# Refining a minibinder against a HAD-superfamily hydrolase

The target is a HAD-superfamily hydrolase (subfamily IA, variant 3) from Pseudomonadota, possibly one domain of a larger protein. Its binding site spans helices and loops, with charged side chains lying beside nonpolar patches.

Target sequence: MTEAVLFDLDGTLADTSGDLAAATCDALAAVGLPSPEPHTLHAYGSRGGRGMLRAGWSGDLDDALFQRAFTVFLERYALRMYESTVLFDGVGACLEQLARGGRRWGIVTNKRERYTRPLVKHLGFQPEVLVCGDMVPQSKPAPDSLLAAAAALGHAPAECVYVGDDGKDVIAAAAAGMTSVAALYGYSVRLNHPGLKGADAEIGTLRALPSVLKDLAQRKS

Starting binder, 88 residues: MSYRERILKTILEVRELLKNRGDADYLKRIGKLLSAEAEALEEEAKTNPDAKRIEVKLLYIEYEVWSGEATIEEIEQQTEKLIRVLRS

Predicted complex (target, then binder):
Amino acid sequence: MTEAVLFDLDGTLADTSGDLAAATCDALAAVGLPSPEPHTLHAYGSRGGRGMLRAGWSGDLDDALFQRAFTVFLERYALRMYESTVLFDGVGACLEQLARGGRRWGIVTNKRERYTRPLVKHLGFQPEVLVCGDMVPQSKPAPDSLLAAAAALGHAPAECVYVGDDGKDVIAAAAAGMTSVAALYGYSVRLNHPGLKGADAEIGTLRALPSVLKDLAQRKS
Amino acid sequence: MSYRERILKTILEVRELLKNRGDADYLKRIGKLLSAEAEALEEEAKTNPDAKRIEVKLLYIEYEVWSGEATIEEIEQQTEKLIRVLRS
């Protein structure tokens, strides 16, 4: 029986790809590198600032230059994270159905707390638990943040479902002993990382999650 | 030859590639090695918890290499952890 549902934020609950891509392009420009077209970076939104900078990086990787770009990324993203970020379709209805079913819910993200807390407030979310990437020793694909969220909710990992759009979400859920649901509407799906195939179930919209949870509970009987 | 023995041989090669960093594509070669081992283990992992645990660790390291999110030191640490699992 699923007692709690945990969600990734970027690419699962919120489309943050536009604001992340714009901050990445600003960072590349600040260190004198060409900025790619921002839309080409959208699929990389779940890789965080380092991963997005890597995706947009042209030429040889210089550690000092990369670190300067990353610092600029963090500064620019702090200034712009509300400009184009919106909820994915069906988030409100999904969360209401979880509450009516007596299920607890939370957010587990690799995003740093500094950006996540104000963004979660801005988007109108009230998760019962919020675990950010800098709150644990190792972020996803390690299981640490998922295990921390389950413990905070008072549930065993086997009683939890994790929903995410990236291979690292599926890998982290498996490592934590949680059931995984792949959010196929998320922007990281385009990168086609093979770990995503390992999910226990798939959804094409958050509106489908309640019925998928019911199906998953029946498989566990 | 057991899957543990085969995978250990591959992971030792991955460790050497991480130490040498001999050509510009060493991370791409590591990613291919890890992907091939995870794919080869996929069917066994459906019913064998030991194989599933090893598959998850292979995919973990492969993801770190693929995504660019992890430092080389972090990748080396996970590689050593998997070697210890395979030798236990």

All structures and binding outcomes here were computed, and none was measured.

The starting binder docked mainly through its third helix. Its Val56 lay against target Ala175, Leu59 against Ile171, and Tyr60 against Pro141 and Ala142, with a hydrogen bond to Gln138. Binder Glu62, Tyr63 and Ser67 hydrogen-bonded to target His193, Asp166 and Arg47, respectively. Binder Trp66 rested on Arg47, Leu191 and His193, and Glu69, in the following loop, formed a salt bridge with target Lys168.

## Variant 1: Y60F/S67Y

With Y60F/S67Y installed, the binder was predicted to be far inferior to the starting design. No reliable docking emerged. Phenylalanine lacks the hydroxyl that binder Tyr60 offered target Gln138, and tyrosine may be too bulky where Ser67 sat against target Arg47. The starting design was kept.

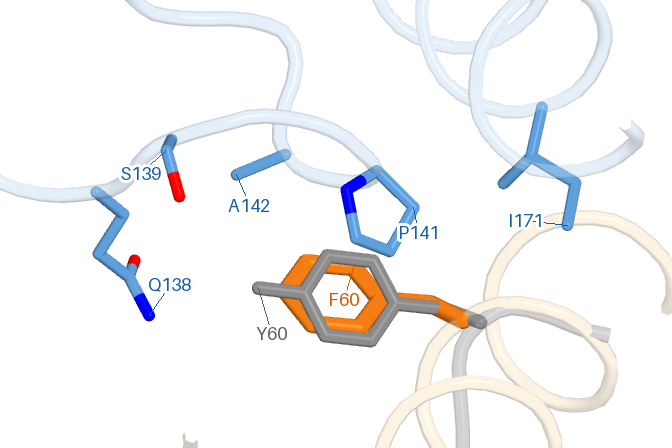
Y60F near target Gln138, Pro141 and Ala142, with the old side chain gray, the new one orange and target residues blue. Dashes in these pictures mark polar contacts in a single prediction; only those that persist from model to model count as bonds in the text.

## Variant 2: G31A/A38V

As a result of G31A/A38V, predicted affinity was gained. Both positions lie in the binder's second helix, and neither touched the target steadily before or after, although binder Glu69 now also leaned on target Lys168. Alanine favors a helix more than glycine does, and valine adds nonpolar bulk, so a firmer fold is a plausible cause. This became the best design so far.

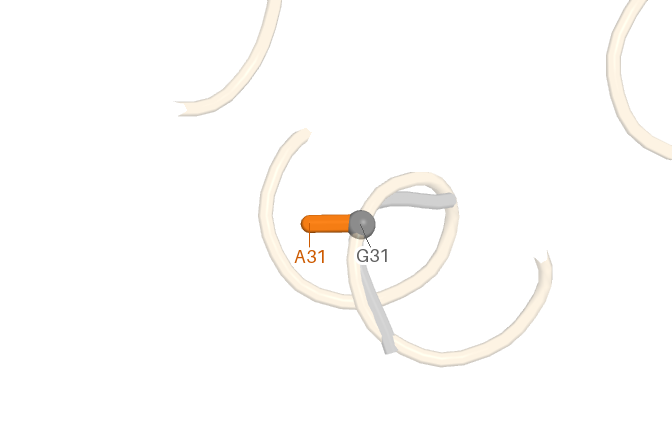
G31A, with no target residue near enough to be drawn.

## Variant 3: Y60M/E62Y/S67D/E69Y

For the binder carrying Y60M/E62Y/S67D/E69Y, the modelled association was strongly disfavored relative to variant 2. Its position on the target was uncertain. The replacements removed the side chains that bonded to target Gln138, His193 and Lys168 and put a charge against Arg47, too much at once to assign blame.

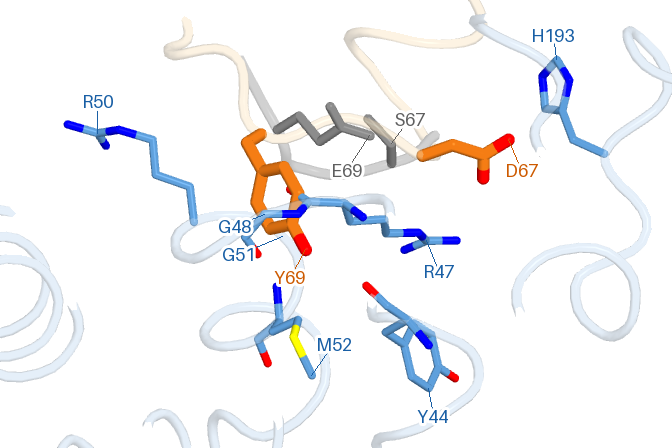
E69Y and S67D near target Arg47, Arg50 and His193, with the variant laid onto the earlier design's pose.

## Variant 4: Y63N/W66E/G68R/E69Q

With Y63N/W66E/G68R/E69Q present, the binder's hold was expected to loosen greatly. The complex had no well-defined arrangement. Binder Tyr63 had touched target Pro141, Asp166, Gly167, Lys168, Ile171 and His193, a spread that asparagine could hardly cover. The Trp66 ring and Glu69 charge also went, and binder Arg68 risked repulsion from target Arg50 and Arg54.

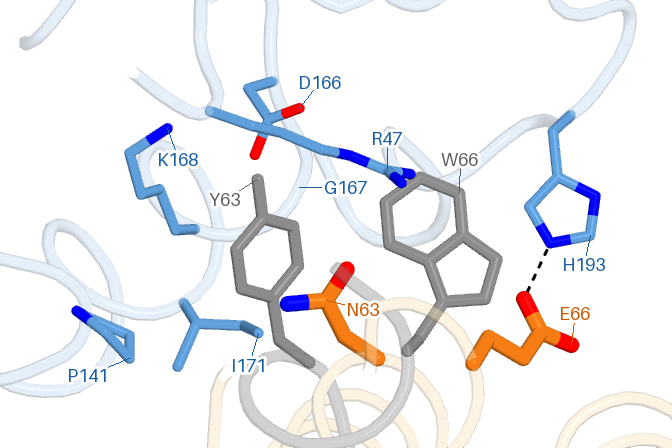
Y63N and W66E near target Arg47, Asp166, Ile171 and His193.

## Variant 5: Y63L/E69Q

The Y63L/E69Q variant seemed, by prediction, to bind much less strongly than the best design so far. It could not be placed with confidence. Leucine keeps nonpolar character at binder position 63 but cannot hydrogen-bond to target Asp166, while glutamine keeps the shape of Glu69 without the charge that paired with target Lys168. Either loss might have mattered.

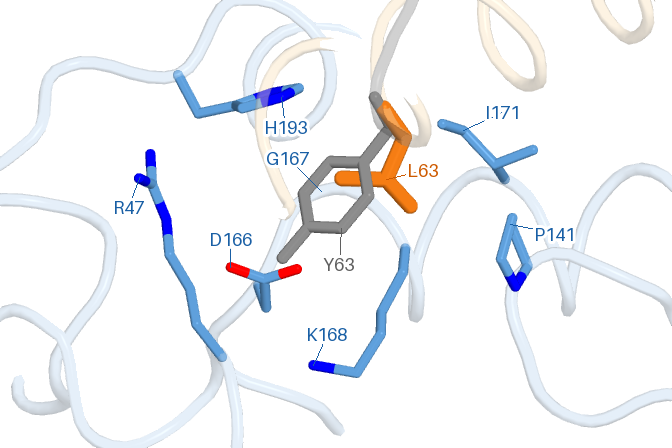
Y63L among target Pro141, Asp166, Lys168 and Ile171.

## Variant 6: L59K/E62K/Y63H/A70Y

Once L59K/E62K/Y63H/A70Y was installed, the model gave a far inferior binder. Binder Lys59 only grazed target Ile171, where leucine had packed, and Lys62 lost the bond to His193. Binder His63 bonded to His193 but no longer reached Asp166. In the loop, Tyr70 found target Pro141 and the Lys140 backbone, while Tyr60 let go of Gln138. The new contacts apparently could not repay the losses.

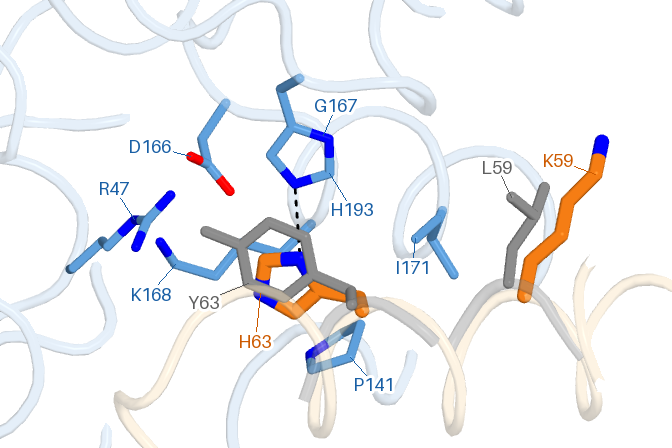
Y63H and L59K near target Asp166, Ile171 and His193.

## Variant 7: E62R/Y63F

Following E62R/Y63F, much of the predicted affinity was lost. Binder Phe63 still lay against target Pro141, Lys168 and Ile171, but without a hydroxyl it had no bond to Asp166. Binder Arg62 gave up His193 and merely brushed Pro194, and neighboring contacts with target Gln138, Leu191 and Arg47 slipped too. A ring alone may not suffice at position 63, though the arginine clouds that reading.

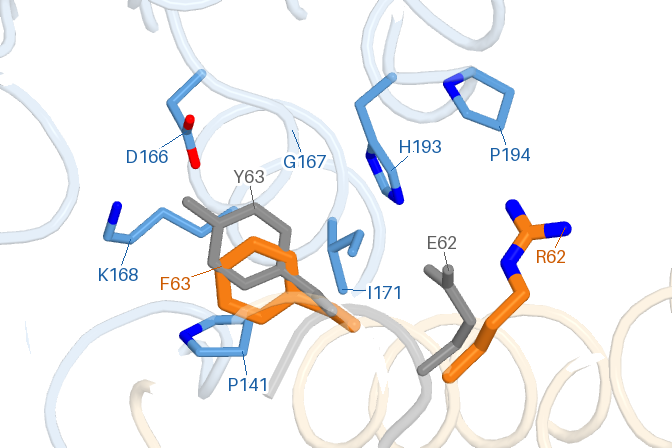
Y63F and E62R near target Asp166, His193 and Pro194.

## Variant 8: E69Q/A70V

With E69Q/A70V, the computed association was heavily disfavored relative to the best design so far. Binder Gln69 stayed against target Arg47 but lost Lys168, and Val70 made no lasting contact. The binder's Gly68 backbone gained a hydrogen bond to target Arg54, while Glu62 stopped packing against His193. Although Glu69 had sat near the like-charged target Asp166, its salt bridge was probably worth more than that repulsion cost.

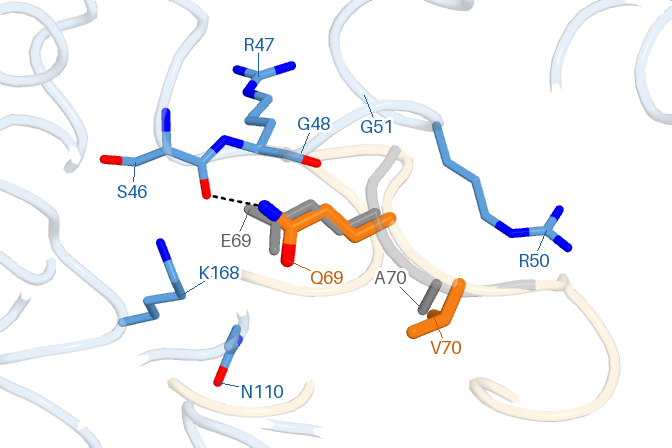
E69Q and A70V near target Arg47, Arg50 and Lys168.

## Variant 9: V56M/L59W/S67E/G68N

Given V56M/L59W/S67E/G68N, the binder's hold was predicted to loosen sharply. No dependable binding mode was found. Every replacement enlarged a residue facing the target: binder Val56 at Ala175, Leu59 at Ile171, Ser67 at Arg47 and Gly68 near Arg54. Crowding is a reasonable guess. Variant 2 remained the best design so far.

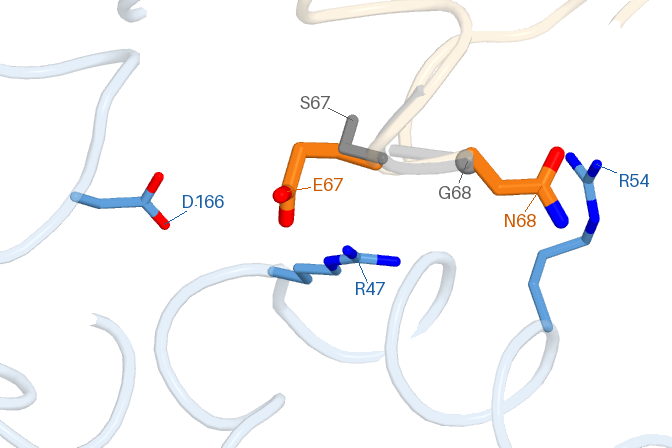
S67E and G68N near target Arg47, Arg54 and Asp166, with the variant laid onto the earlier design's pose.

## Variant 10: G68H/Q78S

The G68H/Q78S variant appeared in the model to bind far less strongly than the best design so far. Binder His68 settled against target Arg54, but Glu62 lost its packing on His193 and Glu69 its packing on Lys168. In the binder's fourth helix, Ser78 lost glutamine's faint contact with target Gln138. Glycine allows backbone angles that other residues resist, so replacing it may have strained the loop.

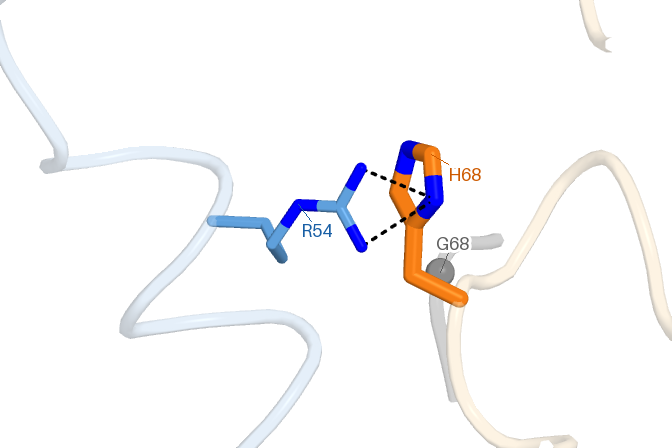
G68H beside target Arg54.

## Variant 11: Y60T/K81F

With Y60T/K81F in place, the binder was expected to prove inferior. Binder Thr60 kept target Pro141 but reached neither Ala142 nor Gln138. Lys81, in the binder's fourth helix, had also hydrogen-bonded to Gln138, whereas phenylalanine made no steady contact. Thinner coverage of this target loop could account for the decline.

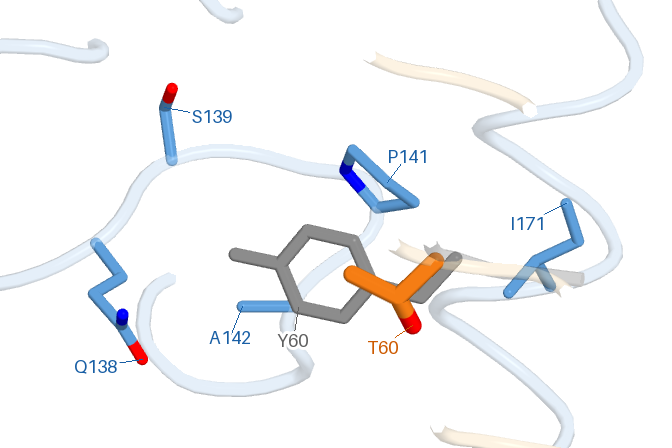
Y60T near target Gln138, Pro141 and Ala142.

## Variant 12: L59I/Y63F/W66D/E69D

As a result of L59I/Y63F/W66D/E69D, predicted affinity fell steeply. The docking was too uncertain to read new contacts. Even the conservative replacements altered useful features: binder Phe63 lacked the hydroxyl for target Asp166, Asp69 had less reach toward Lys168, and Ile59 presented a different shape to Ile171. Binder Asp66 also put a charge where a broad ring had been.

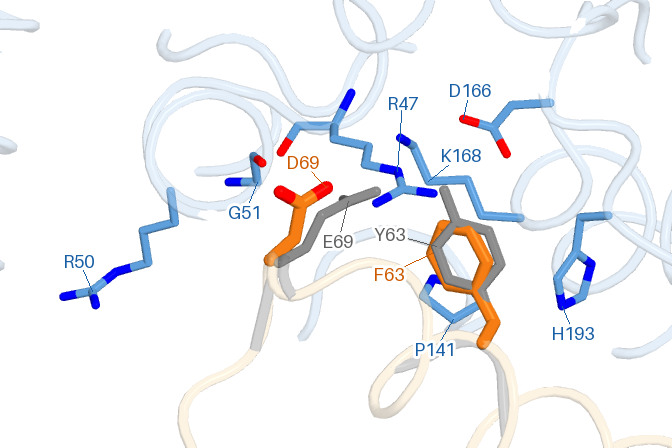
Y63F and E69D near target Arg47, Asp166 and Lys168, with the variant laid onto the earlier design's pose.

## Variant 13: Y60H/W66L

For the binder carrying Y60H/W66L, the predicted association was favored over variant 2. Binder His60 kept target Pro141 and Ala142 but not the bond to Gln138, which binder Gln78 picked up. Leu66 only skimmed target Arg47 and His193, and the hydrogen bonds from binder Glu62 and Ser67 disappeared. These contacts do not explain the gain, though smaller side chains may have seated more easily. Both replacements were carried forward.

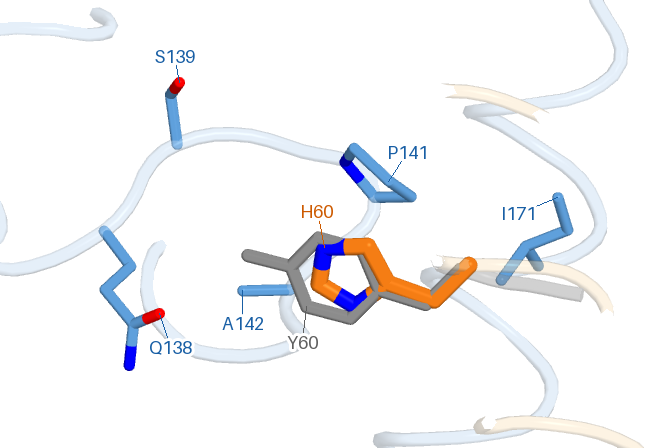
Y60H near target Gln138, Pro141 and Ala142.

## Variant 14: H60V/L66W

With H60V/L66W present, the modelled hold loosened greatly relative to variant 13. Binder Trp66 regained target Arg47, Leu191 and His193, and the Glu62 and Ser67 hydrogen bonds returned. Binder Val60 kept Pro141 but traded Ala142 for Ile171, and Lys81 lost target Gln138. The restored contacts were evidently not enough; valine, a poor helix former, may suit position 60 less than histidine.

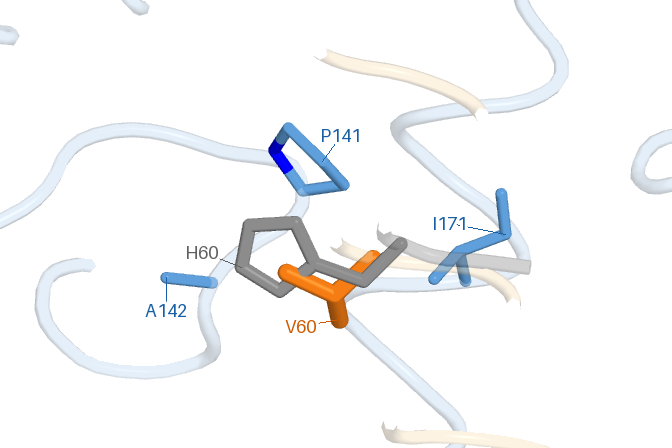
H60V near target Pro141, Ala142 and Ile171.

## Variant 15: V56I/L59T/H60R/E69Y

The V56I/L59T/H60R/E69Y variant was computed to bind much less strongly than the best design so far. It found no convincing placement. The replacements reshaped the binder's contacts with target Ala175, Ile171 and Pro141, and tyrosine could not reproduce the salt bridge to Lys168. Their separate effects could not be distinguished.

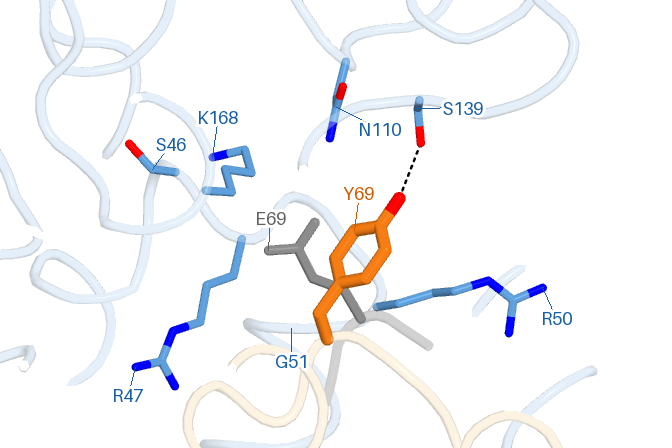
E69Y near target Arg47, Arg50 and Lys168.

## Variant 16: H60Y/K81R

With H60Y/K81R installed, the prediction was for an inferior binder. Binder Tyr60 covered target Pro141 and Ala142 as histidine had, without recovering its earlier bond to Gln138, and Arg81 bonded to Gln138 as lysine had. The contacts offer no explanation. The result hints at a preference for His60, but the arginine could equally be responsible.

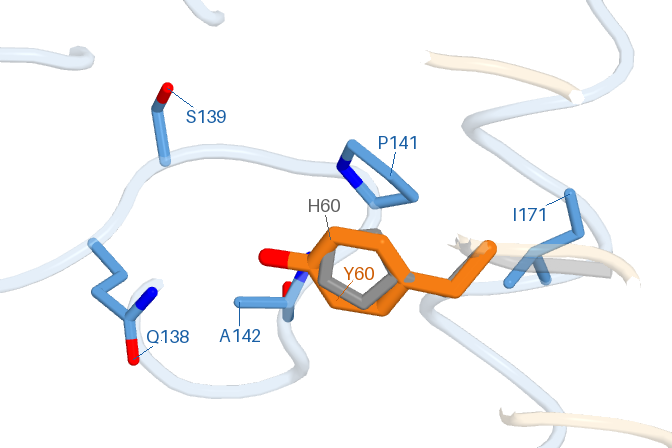
H60Y near target Gln138, Pro141 and Ala142.

## Variant 17: L17E/E62Y/E64Y/K81N

Through L17E/E62Y/E64Y/K81N, predicted affinity was gained over variant 13. Binder Tyr62 packed against target Pro194, which glutamate had only grazed, and Tyr64 made a new contact with Pro141. Binder Leu59 and Leu66 also reached Pro194, and Leu59 touched Gly195. Asn81 gave up target Gln138, while Glu17, in the binder's first helix, stayed clear of the target. Aromatic rings pack well on proline, which may explain the gain, although E62Y had also been part of variant 3. This became the best design so far.

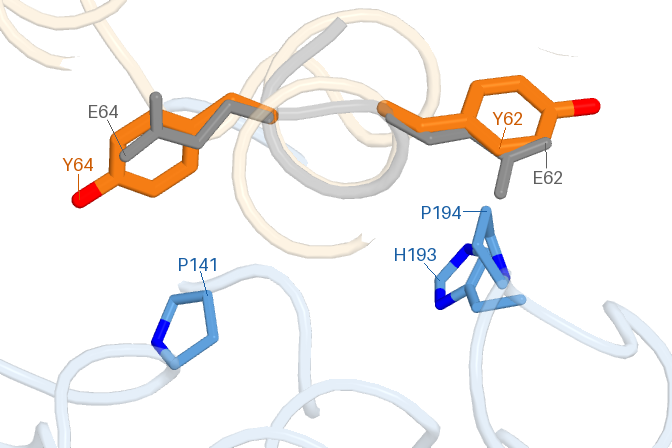
E62Y and E64Y near target Pro141, His193 and Pro194.

## Variant 18: L27S/S67E

For L27S/S67E, the modelled association was strongly disfavored relative to variant 17. Binder Ser67 had again been bonding to target Arg47 through a backbone hydrogen bond. Glu67 instead bonded to target Asn110 and formed a salt bridge with Lys168, close to the like-charged Asp166. The binder shifted, gaining contacts elsewhere but losing those of Val56 with Ala175, Leu59 with Gly195 and Leu66 with Pro194. The longer side chain may have displaced the helix, or Ser27, which like leucine only brushed target Arg54, may have weakened the fold.

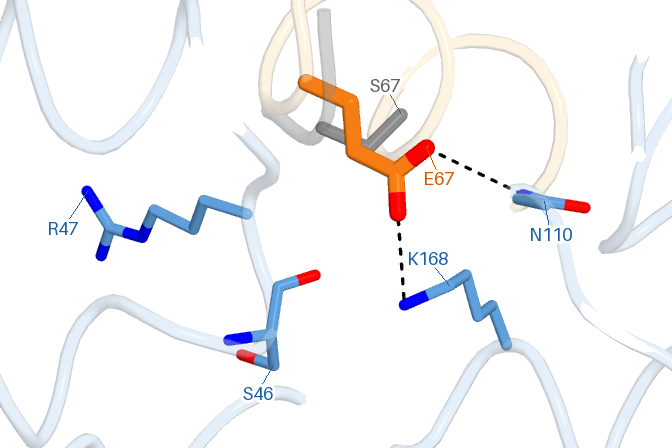
S67E near target Arg47, Asn110 and Lys168, with the old binder laid onto the new pose.

## The resulting design

Variant 17 was the best overall, with a confidently modelled interface and far better predicted binding than the start. It carried L17E/G31A/A38V/Y60H/E62Y/E64Y/W66L/K81N.

Final sequence: MSYRERILKTILEVREELKNRGDADYLKRIAKLLSAEVEALEEEAKTNPDAKRIEVKLLHIYYYVLSGEATIEEIEQQTENLIRVLRS

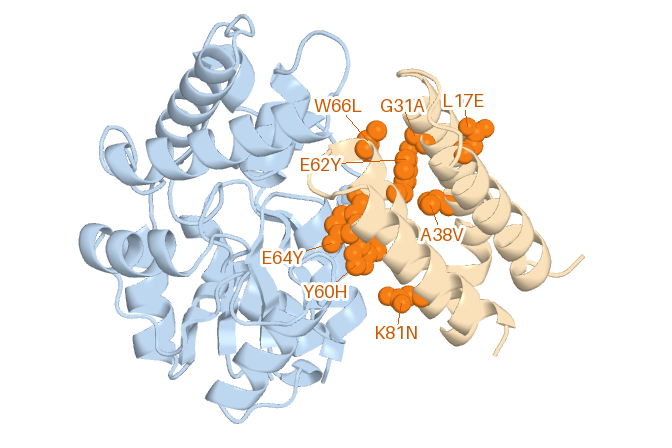
The final complex, with the target pale blue, the binder pale orange and side chains that differ from the start shown as orange spheres.

## What this target wants from a binder

Since replacements always came in groups, these preferences are inferences. The predictions favor keeping binder Tyr63, with its ring in the middle of the site and its hydroxyl at target Asp166, and binder Glu69, with the charge and reach to pair with target Lys168. Every variant that changed either was predicted to bind far worse.

Around these anchors, the predictions favor moderate nonpolar side chains: binder Val56 on target Ala175, Leu59 on Ile171 and Pro194, and Leu66 on Pro194. Rings suit the target's prolines, with binder His60 and Tyr64 on Pro141 and Tyr62 on Pro194. Binder Gln78 supplies a polar partner for target Gln138, and helix-friendly or nonpolar replacements away from the interface may help.

The predictions argue against enlarging binder Ser67 or Gly68 beside the target's arginines, against positive charge at binder positions 59 and 62, and against short branched side chains at position 60. They also caution against chasing individual bonds: a new salt bridge or hydrogen bond was no assurance of better predicted binding when the surrounding packing slipped.